Q: An arginine in a loop of the target, an anti-sigma factor antagonist from Acidobacteriota, meets both chains of the starting antibody Fv.

The target is: MLVEFENQGDVCVLRLHGRFATGRDSSYLRAKTDELKSSGSCKVLADFSQVDYIDSTGIGFLIAIYTSILRNPRGRFVLANLNRRVREVLELTRLANVMPIYPSVESAFEALRETQASKQAS

The starting design is: VH: EVKLEESGGGLVQAGGSMKLSCVASGFTFENHLMNWVRQSPEKGLEWVAEILSKELGYATHYAESVKGRFSISRDDSRSTVYLQMNNLRAEDTGIYYCTRNEIDDGRLKIYWGQGTSVTVSS VL: DIVLTQSPASLAVSPGQRATISCRPSESLSSDGRSLINWFQQKPGQPPKLLIYAASYLASGVPARFTGSGSGTDFSLNIHPMEEDDIAMYFCQQISRYPFTFGGGTKLEIK

Folding the sequences together gives this model.
Amino acid sequence: MLVEFENQGDVCVLRLHGRFATGRDSSYLRAKTDELKSSGSCKVLADFSQVDYIDSTGIGFLIAIYTSILRNPRGRFVLANLNRRVREVLELTRLANVMPIYPSVESAFEALRETQASKQAS
Amino acid sequence: EVKLEESGGGLVQAGGSMKLSCVASGFTFENHLMNWVRQSPEKGLEWVAEILSKELGYATHYAESVKGRFSISRDDSRSTVYLQMNNLRAEDTGIYYCTRNEIDDGRLKIYWGQGTSVTVSS
Amino acid sequence: DIVLTQSPASLAVSPGQRATISCRPSESLSSDGRSLINWFQQKPGQPPKLLIYAASYLASGVPARFTGSGSGTDFSLNIHPMEEDDIAMYFCQQISRYPFTFGGGTKLEIK
């Protein structure tokens, strides 16, 4: 699994490449979670377009990011471009209840903007 | 090896109370949601309650038939999930299983205990 | 609550043949984009065992002769070829909406 960060405005986009595999990537993914935490990013969008599988290692990585981001009350963590297999795993583990899933990166960006705009309304 | 062992069942009078326990052995008890499922000859399989992981706020959900009477809880330091059952009815009679969902090589696997029998006499 | 109607209640199939079990939810599960139907096998004196999840995905460690299909209000479990080891009760379950519910079960026997 390879994780690359791309900043687009105030959103940190995580480009995910490969598959999450138990016991293979744990120290690497922990280091990447720590890097994201140190960056101070509070809006994170994970792009799953290059991800075919997720297992307990990947679940742990997503949870680590989620808990880190939500320490900021303005924190947002959203997911995009999930295939059906990965999406069903996130639903079966209930992570889909707390990590909104969008069909595309573009729609995820729109949702992040709309939440910001609705806070300014009224 | 993951193993689930239920205990605490037995005979109880209608209107009484009982607390079930399920001890998980093996690694990785945290990050797993836990369920209680019951089975009787008359009603078949019935989902009873769910509790999510610490990272998901220990959120709980209940079947309508037990809401307000049953309470699910967990102690991660003891790798144990509990079901407190109050104001028991004859309809609550059955075998109570605890279950744990796991993602094994990108596929869902569900662990079940052997069950503990609950009999509610009128 | 979503009611799952299984049919038939009992089915006898010769070894080597095909067994088909139906599960029909009282409401469409496809309307929210989620077909979260599980299939379980239960042998006498044992807890249930997961065979199929999310309508069509094979659970870990389950032989490929079990297949799941369907959408909306019509789901099925297919066993081909039928083996003597497949004698059991079979249950469907939906987890698309709380509260989660099970079908009434189908008894599968050797003909």
């Amino acid at each position: 699994m390879l994780v690359e960060f791309e900043n687009q405005g105030d959103v940190c986009v995580l480009r995910l490449h490969g598959r999450f595999a138990t016991g293979r990537d744990s120290s690497y993914l922990r280091a990447k979670t720590d890097e994201l935490k140190s960056s101070g990013s509070c809006k994170v969008l994970a792009d799953f377009s290059q991800v075919d599988y997720i297992d307990s290692t990947g679940i742990g990585f997503l949870i680590a990011i989620y808990t880190s981001i939500l320490r900021n009350p303005r924190g947002r963590f959203v997911l995009a471009n999930l295939n059906r297999r990965v999406r069903e795993v996130l639903e079966l583990t209930r992570l889909a209840n707390v990590m909104p899933i969008y069909p595309s990166v573009e729609s995820a960006f729109e949702a992040l903007r709309e939440t910001q705009a609705s806070k300014q309304a009224s | 090896e993951v193993k689930l062992e239920e205990s605490g069942g037995g005979l109880v009078q209608a209107g009484g109370s009982m607390k079930l326990s399920c001890v998980a052995s093996g690694f990785t008890f945290e990050n797993h949601l836990m369920n209680w499922v019951r089975q009787s000859p008359e009603k078949g399989l019935e989902w009873v309650a769910e509790i999510l992981s610490k990272e998901l706020g220990y959120a709980t959900h209940y079947a309508e038939s037990v809401k307000g009477r049953f309470s699910i809880s967990r102690d991660d330091s003891r790798s144990t999930v509990y079901l407190q059952m109050n104001n028991l009815r004859a309809e609550d009679t059955g075998i109570y299983y605890c279950t744990r969902n796991e993602i094994d090589d990108g596929r869902l696997k569900i662990y079940w205990g052997q069950g503990t029998s609950v009999t509610v006499s009128s | 609550d979503i009611v799952l109607t299984q049919s038939p209640a009992s089915l006898a199939v010769s070894p080597g043949q095909r067994a088909t079990i139906s599960c029909r939810p009282s409401e469409s599960l496809s309307s929210d984009g989620r077909s979260l139907i599980n299939w379980f096998q239960q042998k006498p004196g044992q807890p249930p065992k997961l065979l199929i999840y999310a309508a069509s995905y094979l659970a870990s460690g389950v032989p490929a002769r079990f297949t799941g299909s369907g959408s909306g209000t019509d789901f099925s479990l297919n066993i081909h070829p039928m083996e003597e080891d497949d004698i059991a009760m079979y249950f469907c379950q939906q987890i698309s909406r709380y509260p989660f519910t099970f079908g009434g079960g189908t008894k599968l026997e050797i003909k």

What surrounds that arginine?

A: With each chain numbered sequentially, it is target R94. It forms a salt bridge with heavy E50, hydrogen-bonds to light Y98 and rests against heavy L33, heavy L52, heavy L56 and light F100. All structures and binding effects here are computed predictions, not measurements.

Q: The first round is light R34→K, in CDR-L1. What happens?

A: It is predicted to be tolerated, ranking about level, so the starting design remains the current lead. Lysine lies against target E91 and forms a salt bridge with it, just as arginine does. Either long, positive side chain appears to serve.

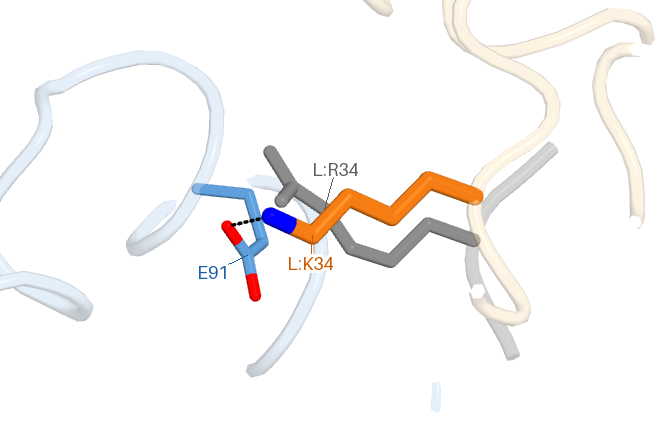
Light R34→K beside target E91, with the old side chain gray, the new one orange and target residues blue. Here and below, any dashes link polar atoms that lie close in one sampled model; the text goes by what most predictions agree on, which may be fewer bonds.

Q: And light R34→W?

A: That is expected to be a far weaker binder and is dropped. No reliable pose emerges, so its contacts are unknown. Tryptophan cannot form the salt bridge to target E91, and its bulk may also fit poorly.

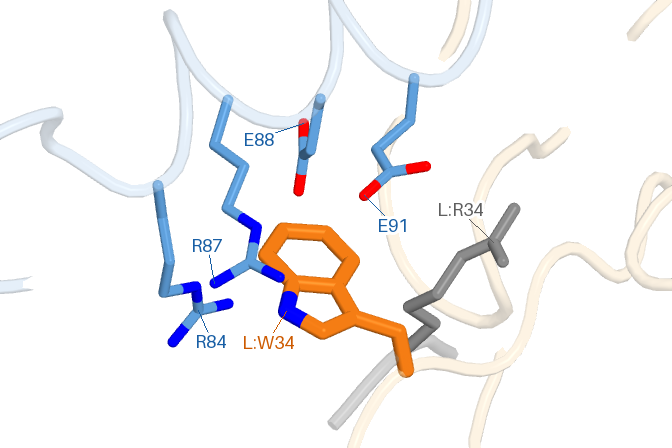
Light R34→W with target R84, R87, E88 and E91.

Q: What about light F100→M, in CDR-L3?

A: It ranks lower, leaving the current lead in place. Phenylalanine sits against target R94, whereas methionine only grazes it, perhaps giving up the ring's flat surface without adding a good polar partner. Elsewhere, light Y57 loses its hydrogen bond to the backbone of target R85, although light Y98 gains packing with target R94.

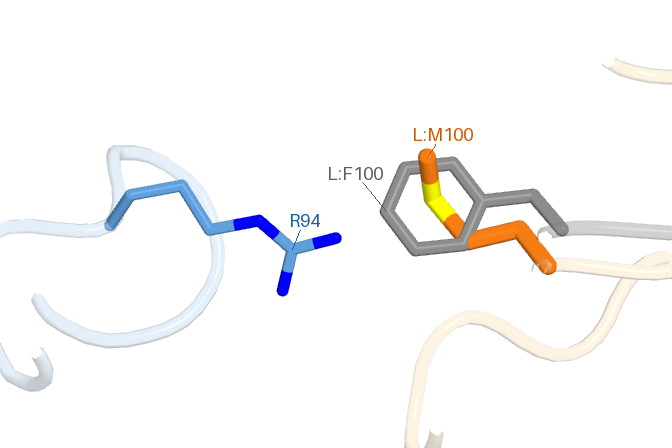
Light F100→M next to target R94.

Q: How does light L36→I, in CDR-L1, fare?

A: Predicted binding is essentially unchanged, and the mutation is not kept. Both isomers merely brush target E88 and E91. A backbone hydrogen bond appears between heavy G106 and target R85, without evident benefit.

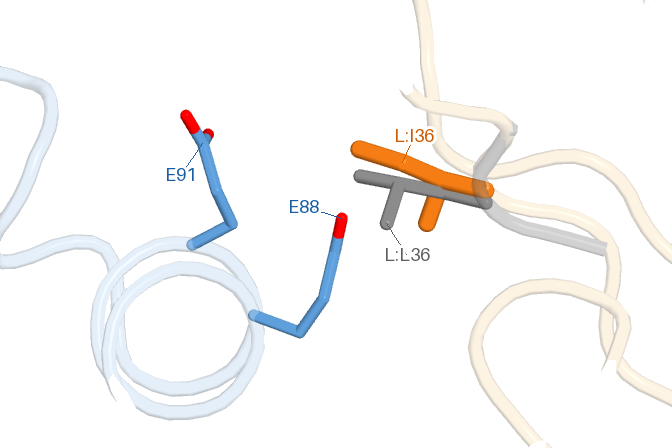
Light L36→I with target E88 and E91.

Q: What does heavy L52→D do in CDR-H2?

A: It is predicted to diminish binding sharply and is discarded. Leucine lies against target R94, and the variant cannot be placed with confidence. Aspartate might seem a natural partner for arginine, but heavy E50 already fills that role. Another acid nearby may repel it while removing nonpolar packing.

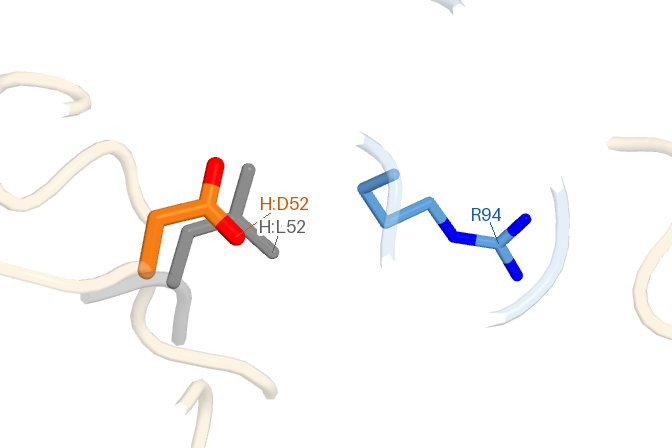
Heavy L52→D next to target R94.

Q: And light Y57→R, in CDR-L2?

A: This is predicted to boost binding and becomes the current lead. Tyrosine leans on target R84 and R85, hydrogen-bonding to the latter's backbone. Arginine gives up that bond, keeps the packing with target R85 and adds a salt bridge to target E88. The bridge plausibly outweighs the cost of approaching those positive target arginines, though contacts shift elsewhere too: heavy L56 trades target V98 for Y66.

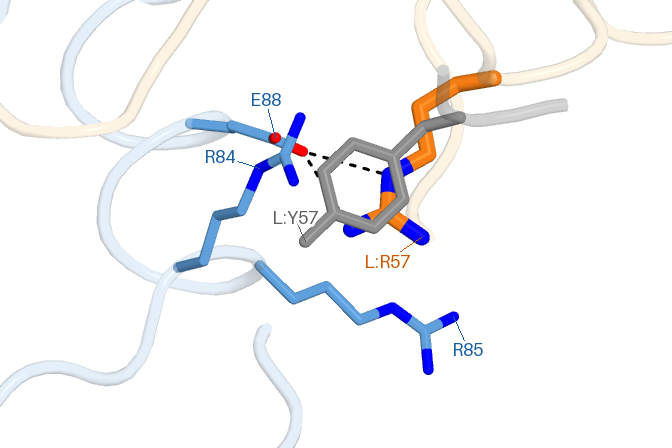
Light Y57→R among target R84, R85 and E88.

Q: What comes of heavy E30→F, in CDR-H1?

A: It ranks about the same, so the current lead stands. Glutamate has no consistent target contact, and phenylalanine only skims target I59, probably too lightly to matter.

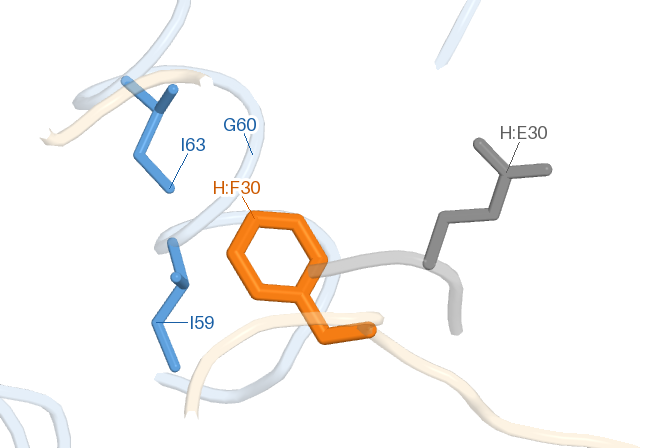
Heavy E30→F near target I59, G60 and I63, with the old binder laid onto the new pose.

Q: How about heavy D105→F, in CDR-H3?

A: The result is a poorer predicted binder, which is set aside. Aspartate hydrogen-bonds to target Y53, with a backbone bond as well, while phenylalanine makes only glancing contact with target Y53 and R85. Neighboring heavy G106 also loses its backbone bond to target Y53, suggesting that this spot depends on polar geometry.

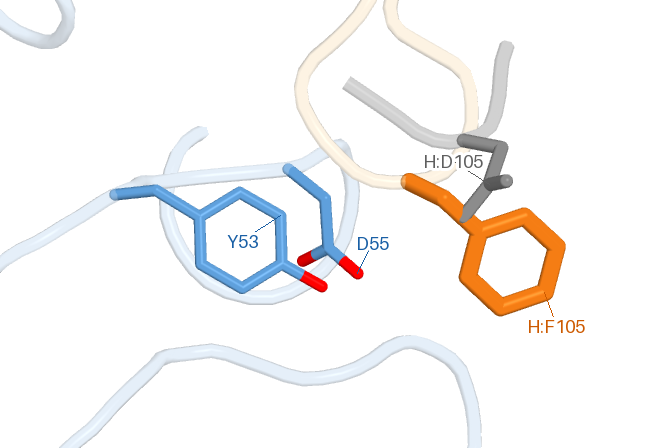
Heavy D105→F with target Y53 and D55.

Q: The next round is heavy L56→G, in CDR-H2. How does it rank?

A: Far lower, and it is not carried forward. In the current lead, leucine nestles against target Y66 and L95, but the variant has no dependable pose. Glycine removes that hydrophobic side chain and may loosen the loop.

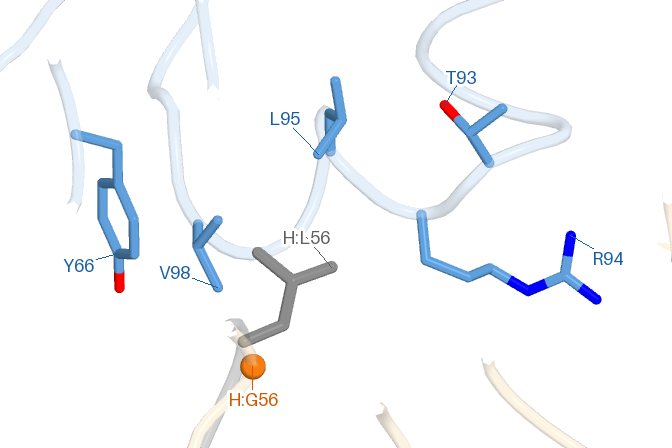
Heavy L56→G laid onto the earlier design's pose, with target Y66, R94, L95 and V98.

Q: What if heavy N31→Y, heavy L33→W, heavy L56→M and heavy L108→V come together?

A: The set is predicted to be severely damaging, so the current lead stays. Beforehand, heavy N31 has no stable contact, heavy L33 meets target T93 and R94, heavy L56 meets target Y66 and L95, and heavy L108 meets target L92. Afterward, the pose is uncertain. Reshaping all the heavy CDRs at once may spoil the fit, but no single mutation can be blamed.

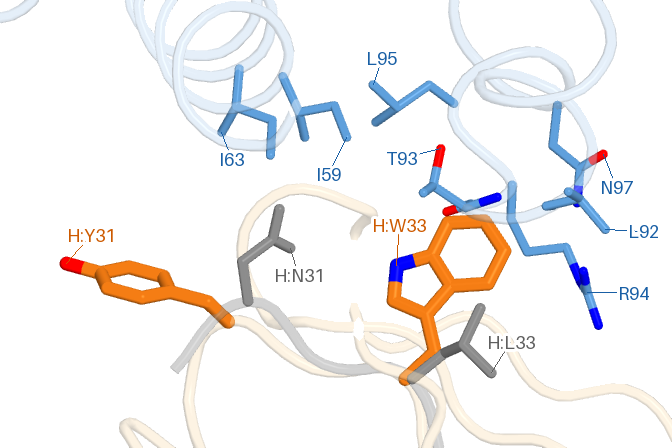
Heavy L33→W and heavy N31→Y laid onto the earlier design's pose, with target I59, I63, T93 and R94.

Q: What happens with light F100→S?

A: It ranks far lower and is dropped. Phenylalanine's packing with target R94 disappears, and serine finds no lasting contact, probably because it is too short. The pose shifts, heavy E50 loses its packing with target R94, and light D32 loses a salt bridge to target R87.

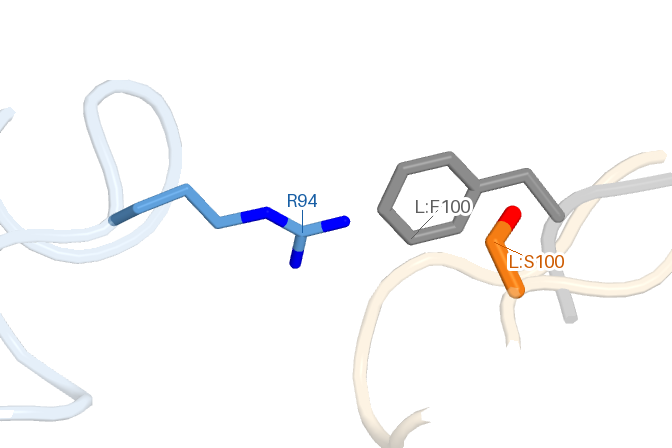
Light F100→S next to target R94.

Q: And heavy N31→Q with light L36→F, light R57→K and light I95→L?

A: This too is a much poorer predicted binder and is rejected. In the current lead, light L36 touches target E91 and light R57 bridges to target E88. Light I95 just reaches target L92 and R94, while heavy N31 has no regular partner. Most of these swaps look conservative, and without a trustworthy new pose, the contacts do not explain the drop.

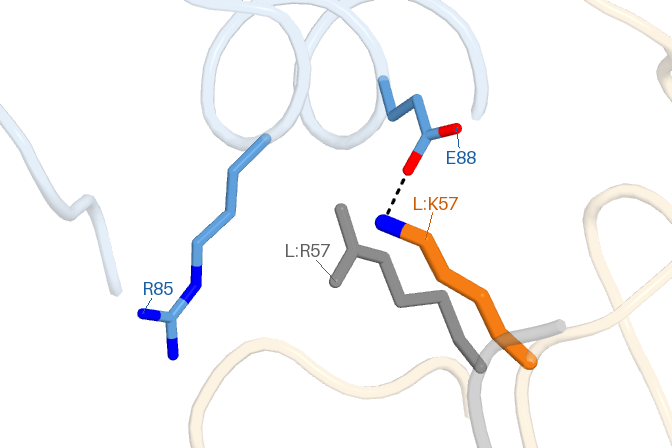
Light R57→K with target R85 and E88.

Q: What about heavy L56→F, heavy I103→M, light D32→L and light F100→N together?

A: They are predicted to diminish binding greatly, and none is kept. The old residues all engage the target: heavy L56 at Y66 and L95, heavy I103 at I59, V89 and T93, light D32 at R87, and light F100 at R94. The variant's placement is unreliable, so the cause remains open.

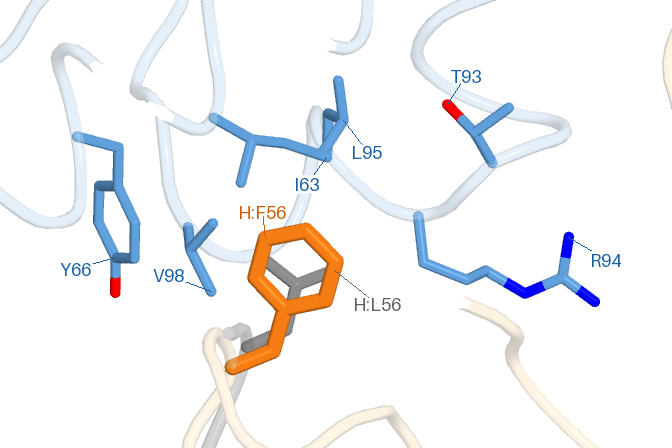
Heavy L56→F laid onto the earlier design's pose, with target I63, Y66, L95 and V98.

Q: And heavy E30→F, heavy N101→W, heavy R107→K and light F100→N?

A: This combination is predicted to be advantageous and becomes the current lead. Heavy F30 settles against target G60 and I63, where glutamate has no consistent contact. Light N100 replaces ring packing with a hydrogen bond to target R94, which also gains contacts from light I95 and Y98. Heavy W101 only brushes target L92, much as asparagine does, and neither residue at heavy 107 holds a target contact. No mutation earns sole credit: heavy E30→F alone is neutral, and light F100→N also appears in the previous round, so context probably matters.

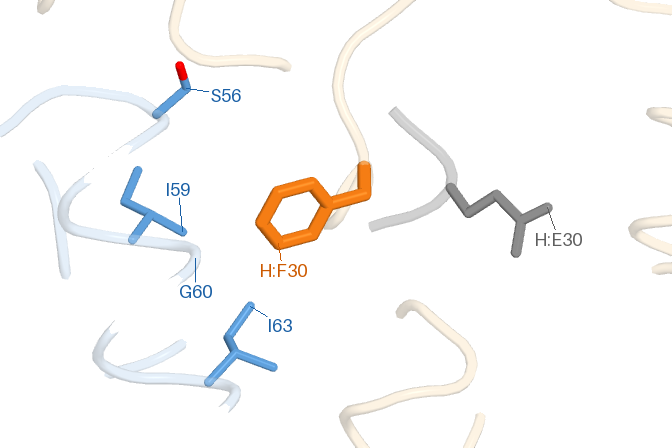
Heavy E30→F with target S56, I59, G60 and I63.

Q: How does light I95→F, in CDR-L3, fare?

A: It is predicted to be tolerated, without gain, so the current lead stands. Phenylalanine keeps the packing with target L92 but exchanges a backbone hydrogen bond to target R94 for packing, apparently an even trade.

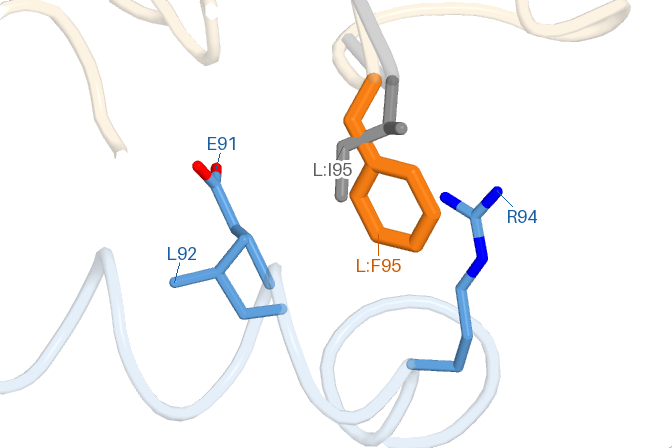
Light I95→F with target E91, L92 and R94.

Q: Which design ranks highest overall?

A: The one carrying heavy E30→F, N101→W and R107→K with light Y57→R and F100→N. It is expected to be a far stronger binder than the start, with moderate confidence in the modelled interface.

Its sequence is: VH: EVKLEESGGGLVQAGGSMKLSCVASGFTFFNHLMNWVRQSPEKGLEWVAEILSKELGYATHYAESVKGRFSISRDDSRSTVYLQMNNLRAEDTGIYYCTRWEIDDGKLKIYWGQGTSVTVSS VL: DIVLTQSPASLAVSPGQRATISCRPSESLSSDGRSLINWFQQKPGQPPKLLIYAASRLASGVPARFTGSGSGTDFSLNIHPMEEDDIAMYFCQQISRYPNTFGGGTKLEIK

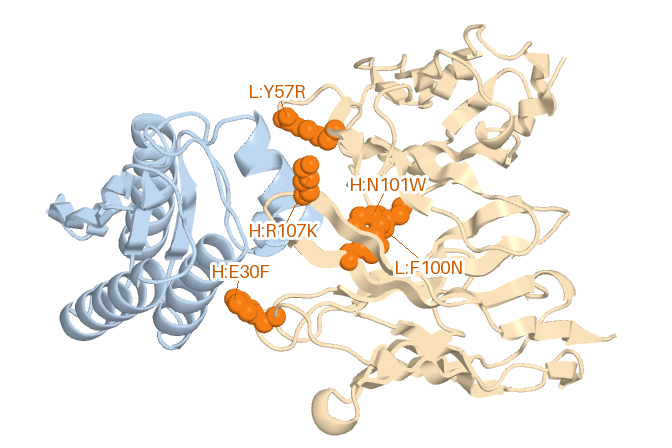
The final complex, with the target pale blue, the binder pale orange and side chains that differ from the start as orange spheres.

Q: What does this target want from a binder?

A: The predictions favor surrounding target R94 with an acid at heavy 50, leucines at heavy 33 and 52, and tyrosine at light 98. Light 100 suits phenylalanine or, in suitable company, hydrogen-bonding asparagine. They also favor positive side chains facing the target's glutamates: arginine or lysine at light 34 for E91, and arginine at light 57 for E88. Hydrophobic residues at heavy 30, 56, 103 and 108 cover the target's nonpolar helix surfaces, while heavy D105 hydrogen-bonds to target Y53.

They disfavor tryptophan at light 34, methionine or serine at light 100, aspartate at heavy 52, glycine at heavy 56 and phenylalanine at heavy 105. Replacing several established contact residues at once also ranks poorly.